Q: The target is the Spore coat protein U domain-containing protein from Acinetobacter.

Target sequence: MNIMMKTLLSAAALTAFTGVAHAGNQECDTGTGTSKCHDTIPIELVVAKKCVLRADDKITVDSKTGVGTGSFWVGANANYNLLVNTTYHGQTGATGTDESYLKGSGSNTTTIPTTVTTKRGTKSINLGVAALGEPMALTTMNQYSVTVKTKNAIGSVLADKYSDLYSIDVYF

Starting minibinder: SNENADVNMVFINKDGKKYVTVYEEKDGKRTIKIYGLVKSKKMEDELFNLFMKFIRYGGTHEDLYRKVREVLAKQ

Folding the sequences together gives this model.
């Protein structure tokens, strides 16, 4: 056994000095007056955090108005953090606040610029920006409204399905 | 299950279908305990209400998982 092994054993002995000694039990006093034996038993209860997330199946953007709406709901026994985003937010042509776009399918490269806004009551939650400390919801769910709006009137575009994806991440 | 882990239920829309996942999270690690197809709006409502009762009234994780699996097994 080398000197380093003796040093490591000494370090383990130093760990024993981290206050795990039973000095309180060994400090029981048999004198009079203030003397007494004392000890404590910690009492603990742990309640784990819980959340549930539920969202509408789809947001359909009306081709006449350029507007679609939907909702999602969060229940939780603790305050939580919320991150919402879209597939195309932050891509070329959608780099501004809450910007996104609907993309044509297959070989159709047409995009339809949108804004995607998320609100809980009057509080706005921006795409790609975590909302920290959203309030817990035990009896009434927190409902978030999502509005997709085309930035310009929908003119003539190639007949197609134009799509995006809205993602929701709830975490503690 | 780890009774001190956080427990989350998430409904996921994918390819025109809805799924539910229930997972534990502890020390930054997620462990999926349940993943299943949500066959109807009624099943979704049942799962949601079941988890809300768990949030409000507590209970063991294993009791929750048993009940969720029972709902998912319905036809």

A: All structures and binding effects discussed here are computed predictions rather than measurements.

Q: The binder's Asn8, in its first strand, rests against the target's Cys51 and hydrogen-bonds to its backbone. Does p.Asn8Phe show enhanced predicted affinity over the starting design?

A: Yes, greatly enhanced, and this mutant becomes the template. Phe8 gives up the hydrogen bond but stays against Cys51 and reaches the target's Tyr171 and Phe172. Covering that aromatic patch probably outweighs the lost polar contact.

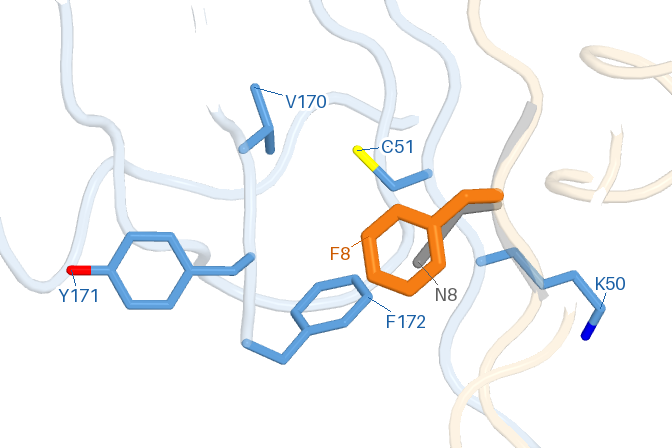
The p.Asn8Phe change near target Cys51, Tyr171 and Phe172, with the old side chain gray, the new one orange and target residues blue. Throughout, dashed lines are the polar contacts of just the one model drawn; only those that persist from model to model count as bonds in the text.

Q: Asp45, in the binder's first helix, forms a salt bridge with the target's Arg54. How would p.Asp45Ser change the interaction?

A: It likely wouldn't, so the template stays. Ser45 only grazes Arg54, but the binder's Glu44 still pairs with that arginine, and its Lys41 gains a salt bridge to target Asp57. These may cover the loss.

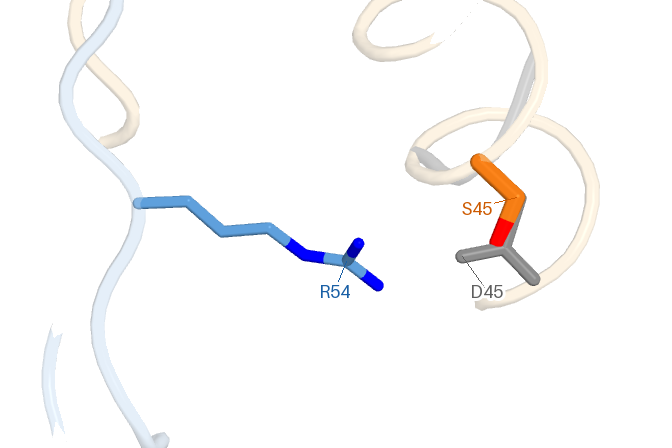
The p.Asp45Ser change beside target Arg54.

Q: In the binder's first strand, Val10 touches target Leu53, Phe11 pairs with Leu53's backbone and lies against Arg54, and Asn13 meets Asp56 and Asp57. Helical Phe48 covers the target's Val52, Arg54 and Met141. Does p.Val10Phe + p.Phe11Tyr + p.Asn13Tyr + p.Phe48Val damage the interface?

A: Yes, binding likely suffers. Tyr13 hydrogen-bonds to Asp57, but Phe10 and Tyr11 scarcely reach Leu53, Val48 loses Val52, and the binder's Phe8 leaves target Tyr171. The strand pairing seems loosened, though no single change can be blamed.

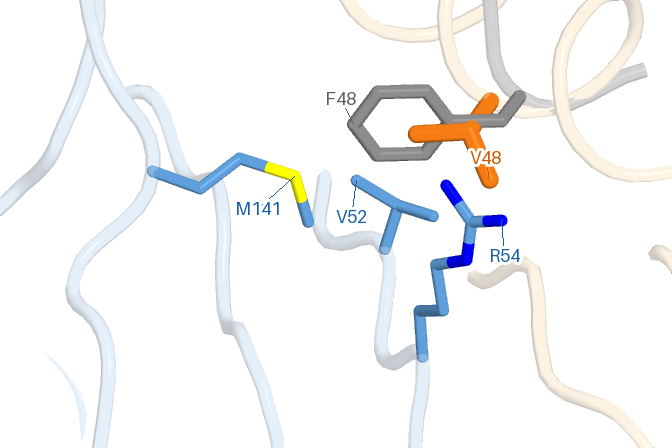
The p.Phe48Val change with target Val52, Arg54 and Met141.

Q: Lys74, in the binder's tail, has no lasting contact with the target. Where does p.Lys74Arg stand relative to the template?

A: Level with it in predicted binding, and it is not kept. Arg74 retains the positive charge and likewise stays off the interface.

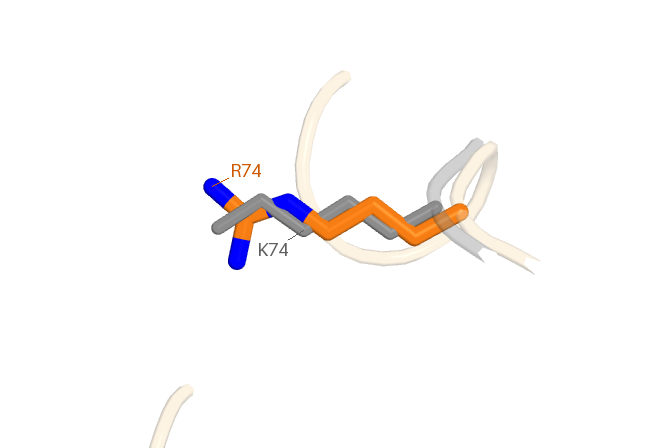
The p.Lys74Arg change, with no target residue close enough to draw.

Q: Lys26, in the binder's second strand, also lacks a steady target contact. Is p.Lys26Leu expected to enhance affinity?

A: No, predicted affinity is comparable. Leu26 finds no partner either, so its hydrophobic side chain presumably has nothing on the target to cover.

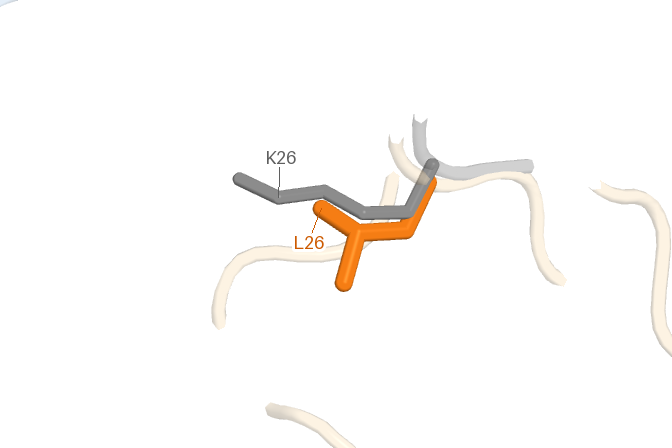
The p.Lys26Leu change, with no target residue within drawing range.

Q: Arg56, in the binder's first helix, hydrogen-bonds to the backbone of target Leu138 and Thr139. The binder's Lys33, Leu64 and Gln75 make no steady target contacts. How would p.Lys33Tyr + p.Arg56Lys + p.Leu64Ile + p.Gln75Asn change the interaction?

A: They are predicted to strengthen it, and all four enter the template. Lys56 only brushes Thr139, and the other three remain off the interface. The binder's Ile55 gains contact with target Cys51, while its Asp6 loses a hydrogen bond to target Lys49 and its Phe51 leaves target Lys50. These contacts don't explain the gain, and no change can be credited alone.

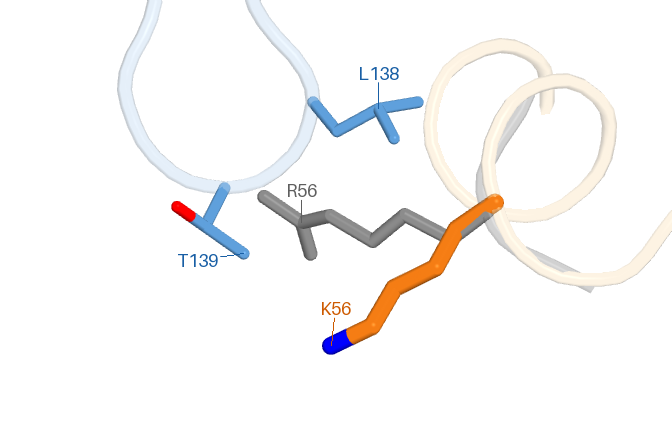
The p.Arg56Lys change near target Leu138 and Thr139.

Q: Ile55, in that helix, nestles among the target's Lys50, Cys51, Val52, Ala76 and Asn77. Does p.Ile55Leu harm the interface?

A: No, binding likely holds, and the template keeps isoleucine. Leu55 trades Cys51 and Val52 for the target's Gly75 and Leu138, suggesting that this hollow accepts either hydrophobic shape.

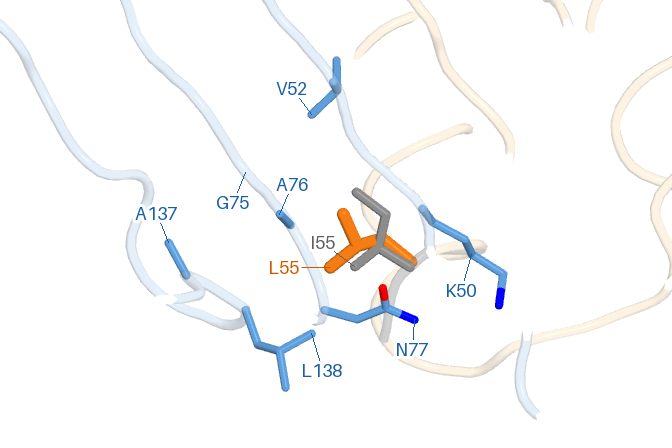
The p.Ile55Leu change among target Lys50, Val52, Gly75, Ala76, Asn77 and Leu138.

Q: A turn away, the binder's Phe51 lies against target Cys51 and Val52. Where does p.Phe51Met stand?

A: Level with the template in the predictions, so it is not adopted. Met51 loses Cys51 but still covers Val52. A sizeable nonpolar side chain seems sufficient, even without a ring.

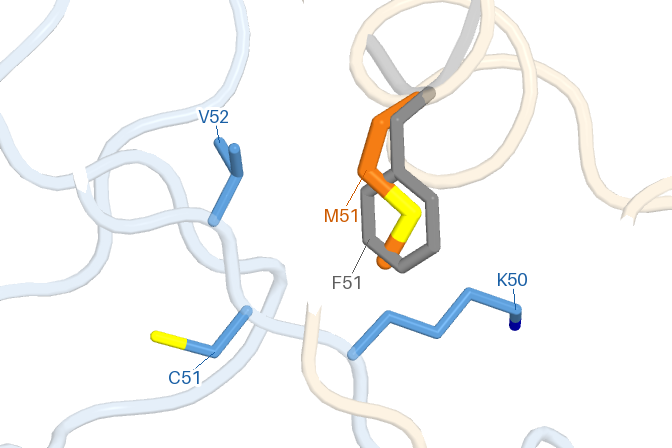
The p.Phe51Met change beside target Lys50, Cys51 and Val52.

Q: The binder's Phe8 sits on the target's aromatic patch, and Met9 pairs with the backbone of target Cys51 and Leu53 while touching Val52. Binder Lys18 forms a salt bridge with target Asp57, and Lys41 lies near the like-charged target Arg54. Does p.Phe8His + p.Met9Gln + p.Lys18Pro + p.Lys41Tyr enhance affinity?

A: No, predicted affinity is greatly diminished. No reliable bound arrangement emerges, so there are no new contacts to read. Making positions 8 and 9 more polar and putting proline into the second strand could each contribute.

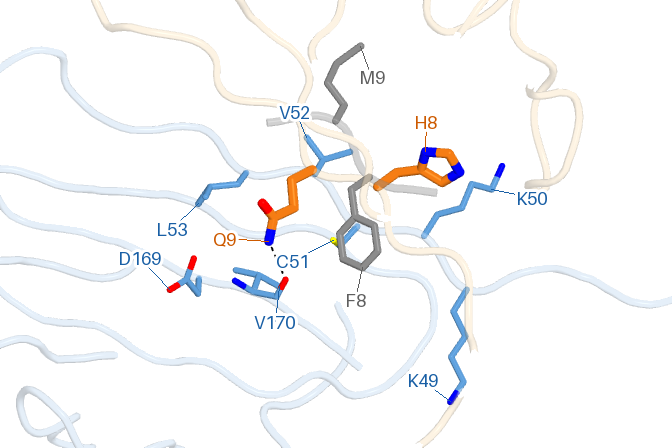
The p.Phe8His + p.Met9Gln changes near target Lys50, Cys51, Val52 and Leu53.

Q: Asp6, early in the binder's first strand, touches target Lys49 and Phe172. What would p.Asp6Ser do to the interaction?

A: Likely nothing, and Asp6 stays. Ser6 touches the same residues, so the negative charge appears dispensable despite the nearby lysine.

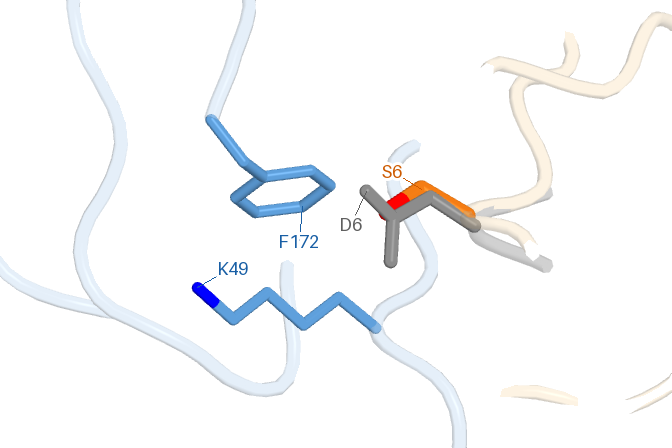
The p.Asp6Ser change between target Lys49 and Phe172.

Q: The binder's Asn13 hydrogen-bonds to the backbone of target Asp56 and leans on Asp57. Can you tell me whether p.Asn13Phe damages the interface?

A: Binding likely holds, with no gain to carry forward. Phe13 loses the hydrogen bond but still meets Asp57, and its larger surface may compensate.

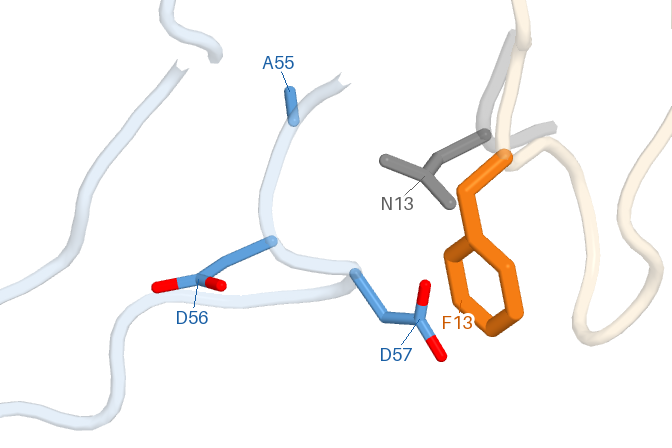
The p.Asn13Phe change beside target Ala55, Asp56 and Asp57.

Q: The binder's Phe11 pairs with the backbone of target Leu53 and lies along Arg54. Where does p.Phe11Tyr alone stand?

A: Behind the template in predicted binding. Tyr11 keeps both interactions, although the binder's Phe51 loses target Cys51. The contacts offer little explanation; perhaps the added hydroxyl is hard to accommodate.

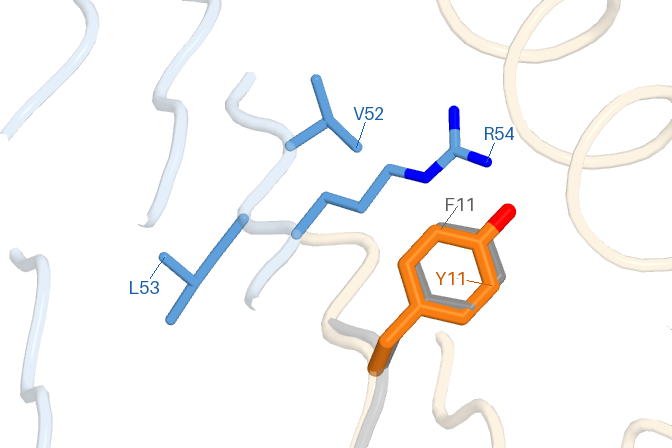
The p.Phe11Tyr change with target Val52, Leu53 and Arg54.

Q: The binder's Lys56 only skims target Thr139. Does p.Lys56Glu show enhanced affinity?

A: No, the prediction is comparable, and lysine remains. Glu56 makes the same marginal contact, so charge seems to matter little at this edge.

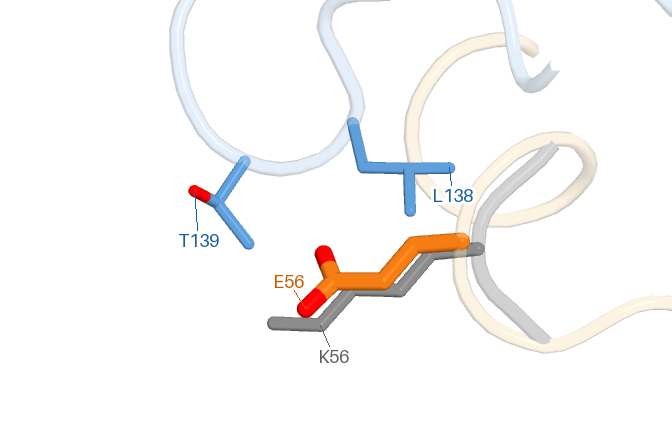
The p.Lys56Glu change near target Leu138 and Thr139.

Q: The binder's Phe8 meets target Cys51, Tyr171 and Phe172, and Phe11 meets target Leu53 and Arg54. Binder Lys41 is near that arginine, while Phe54 rests on target Lys50. How would p.Phe8Thr + p.Phe11Ile + p.Lys41Leu + p.Phe54Ala change the interaction?

A: They are predicted to weaken it greatly. Thr8 keeps only Cys51, Ile11 loses the backbone pairing, and Leu41 and Ala54 hardly reach the target. New contacts appear elsewhere, including binder Val7 and Ile64 with target Lys50, but probably cannot replace the lost rings. The changes' individual shares are unknown.

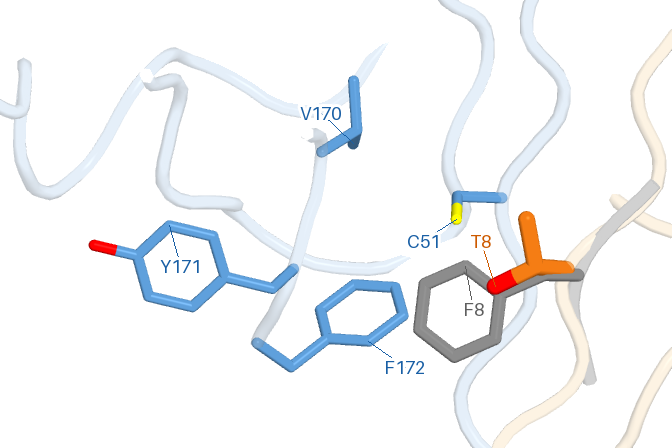
The p.Phe8Thr change near target Cys51, Tyr171 and Phe172.

Q: The binder's Lys18 pairs with target Asp57. In the binder's helix, Phe51 covers target Cys51 and Val52, Phe54 rests on target Lys50, and Lys56 skims target Thr139. Does p.Lys18Val + p.Phe51Ser + p.Phe54Leu + p.Lys56Met damage the interface?

A: Yes, binding likely suffers badly. Met56 settles against Thr139, but the salt bridge disappears, Ser51 keeps only Val52, and Leu54 scarcely meets Lys50. The binder's Met9 also loses Val52. Thinner hydrophobic packing and the missing charge pair are both plausible causes.

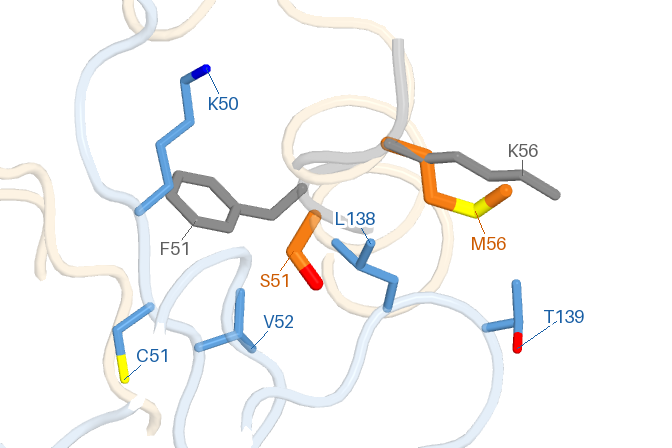
The p.Phe51Ser + p.Lys56Met changes with target Cys51, Val52 and Thr139.

Q: The binder's Asn13 still bonds to the backbone of target Asp56 and touches Asp57. Where does p.Asn13Ala stand?

A: It is predicted to fall behind the template. Ala13 touches Asp57 but lacks the hydrogen bond. Phenylalanine lost that bond without penalty, so this position may need either the bond or enough bulk to replace it.

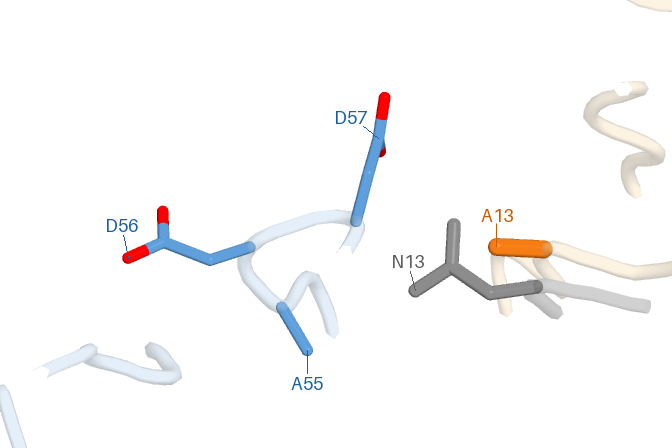
The p.Asn13Ala change beside target Ala55, Asp56 and Asp57.

Q: The binder's Asp6 contacts target Lys49 and Phe172. Does p.Asp6Glu enhance affinity?

A: No, computed affinity is comparable, and the template is unchanged. The longer Glu6 finds the same partners. As with serine, the position seems tolerant.

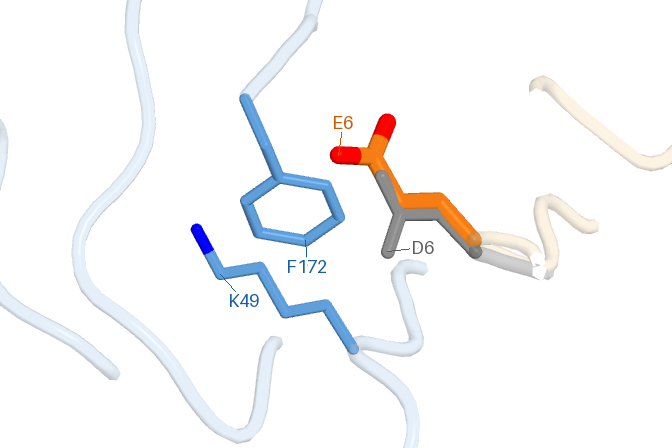
The p.Asp6Glu change between target Lys49 and Phe172.

Q: The binder's Val7 pairs with the backbone of target Lys49 and Cys51, Phe8 covers the aromatic patch, and Phe11 meets target Leu53 and Arg54. Binder Glu44 forms a salt bridge with that arginine, close to target Asp57. How would p.Val7Pro + p.Phe8Ile + p.Phe11Leu + p.Glu44Asp change the interaction?

A: They are expected to weaken it severely, and the complex cannot be modelled with confidence. Proline lacks the backbone NH used in strand pairing, and two rings vanish with it. Any of these losses could matter, as could the shorter acid.

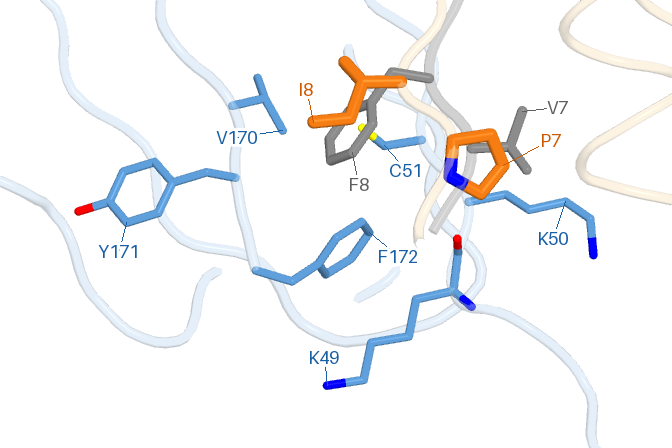
The p.Phe8Ile + p.Val7Pro changes near target Lys49, Cys51, Tyr171 and Phe172.

Q: Which design comes out best overall?

A: The template carrying p.Asn8Phe + p.Lys33Tyr + p.Arg56Lys + p.Leu64Ile + p.Gln75Asn. Its interface is confidently modelled, and its predicted binding is far better than the starting design's.

Final sequence: SNENADVFMVFINKDGKKYVTVYEEKDGKRTIYIYGLVKSKKMEDELFNLFMKFIKYGGTHEDIYRKVREVLAKN

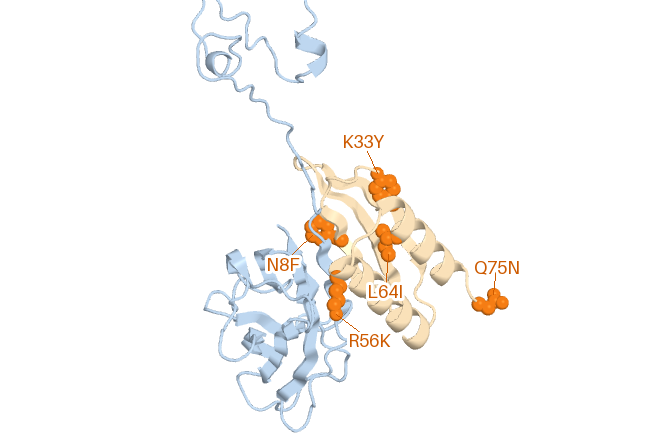
The whole final complex, with the target pale blue, the binder pale orange and side chains that differ from the start as orange spheres.

Q: What does this target want from a binder?

A: The predictions favor a strand whose backbone, at binder positions 7, 9 and 11, pairs with the target's Lys49, Cys51 and Leu53. They favor phenylalanine at 8, against target Tyr171 and Phe172, phenylalanine over tyrosine at 11, and asparagine or phenylalanine over alanine at 13.

Alongside that strand, the favored helix presents large hydrophobic side chains: phenylalanine at 48 and 54, phenylalanine or methionine at 51, and isoleucine or leucine at 55. Binder Lys18 and Glu44 supply charge partners for target Asp57 and Arg54, though neither is changed alone. Binder positions 6, 26, 45, 56 and 74 tolerate the alternatives tried.

On the evidence of combined changes, the predictions argue against proline in the binder's first two strands, a more polar residue at 9, and shrinking several interface phenylalanines at once.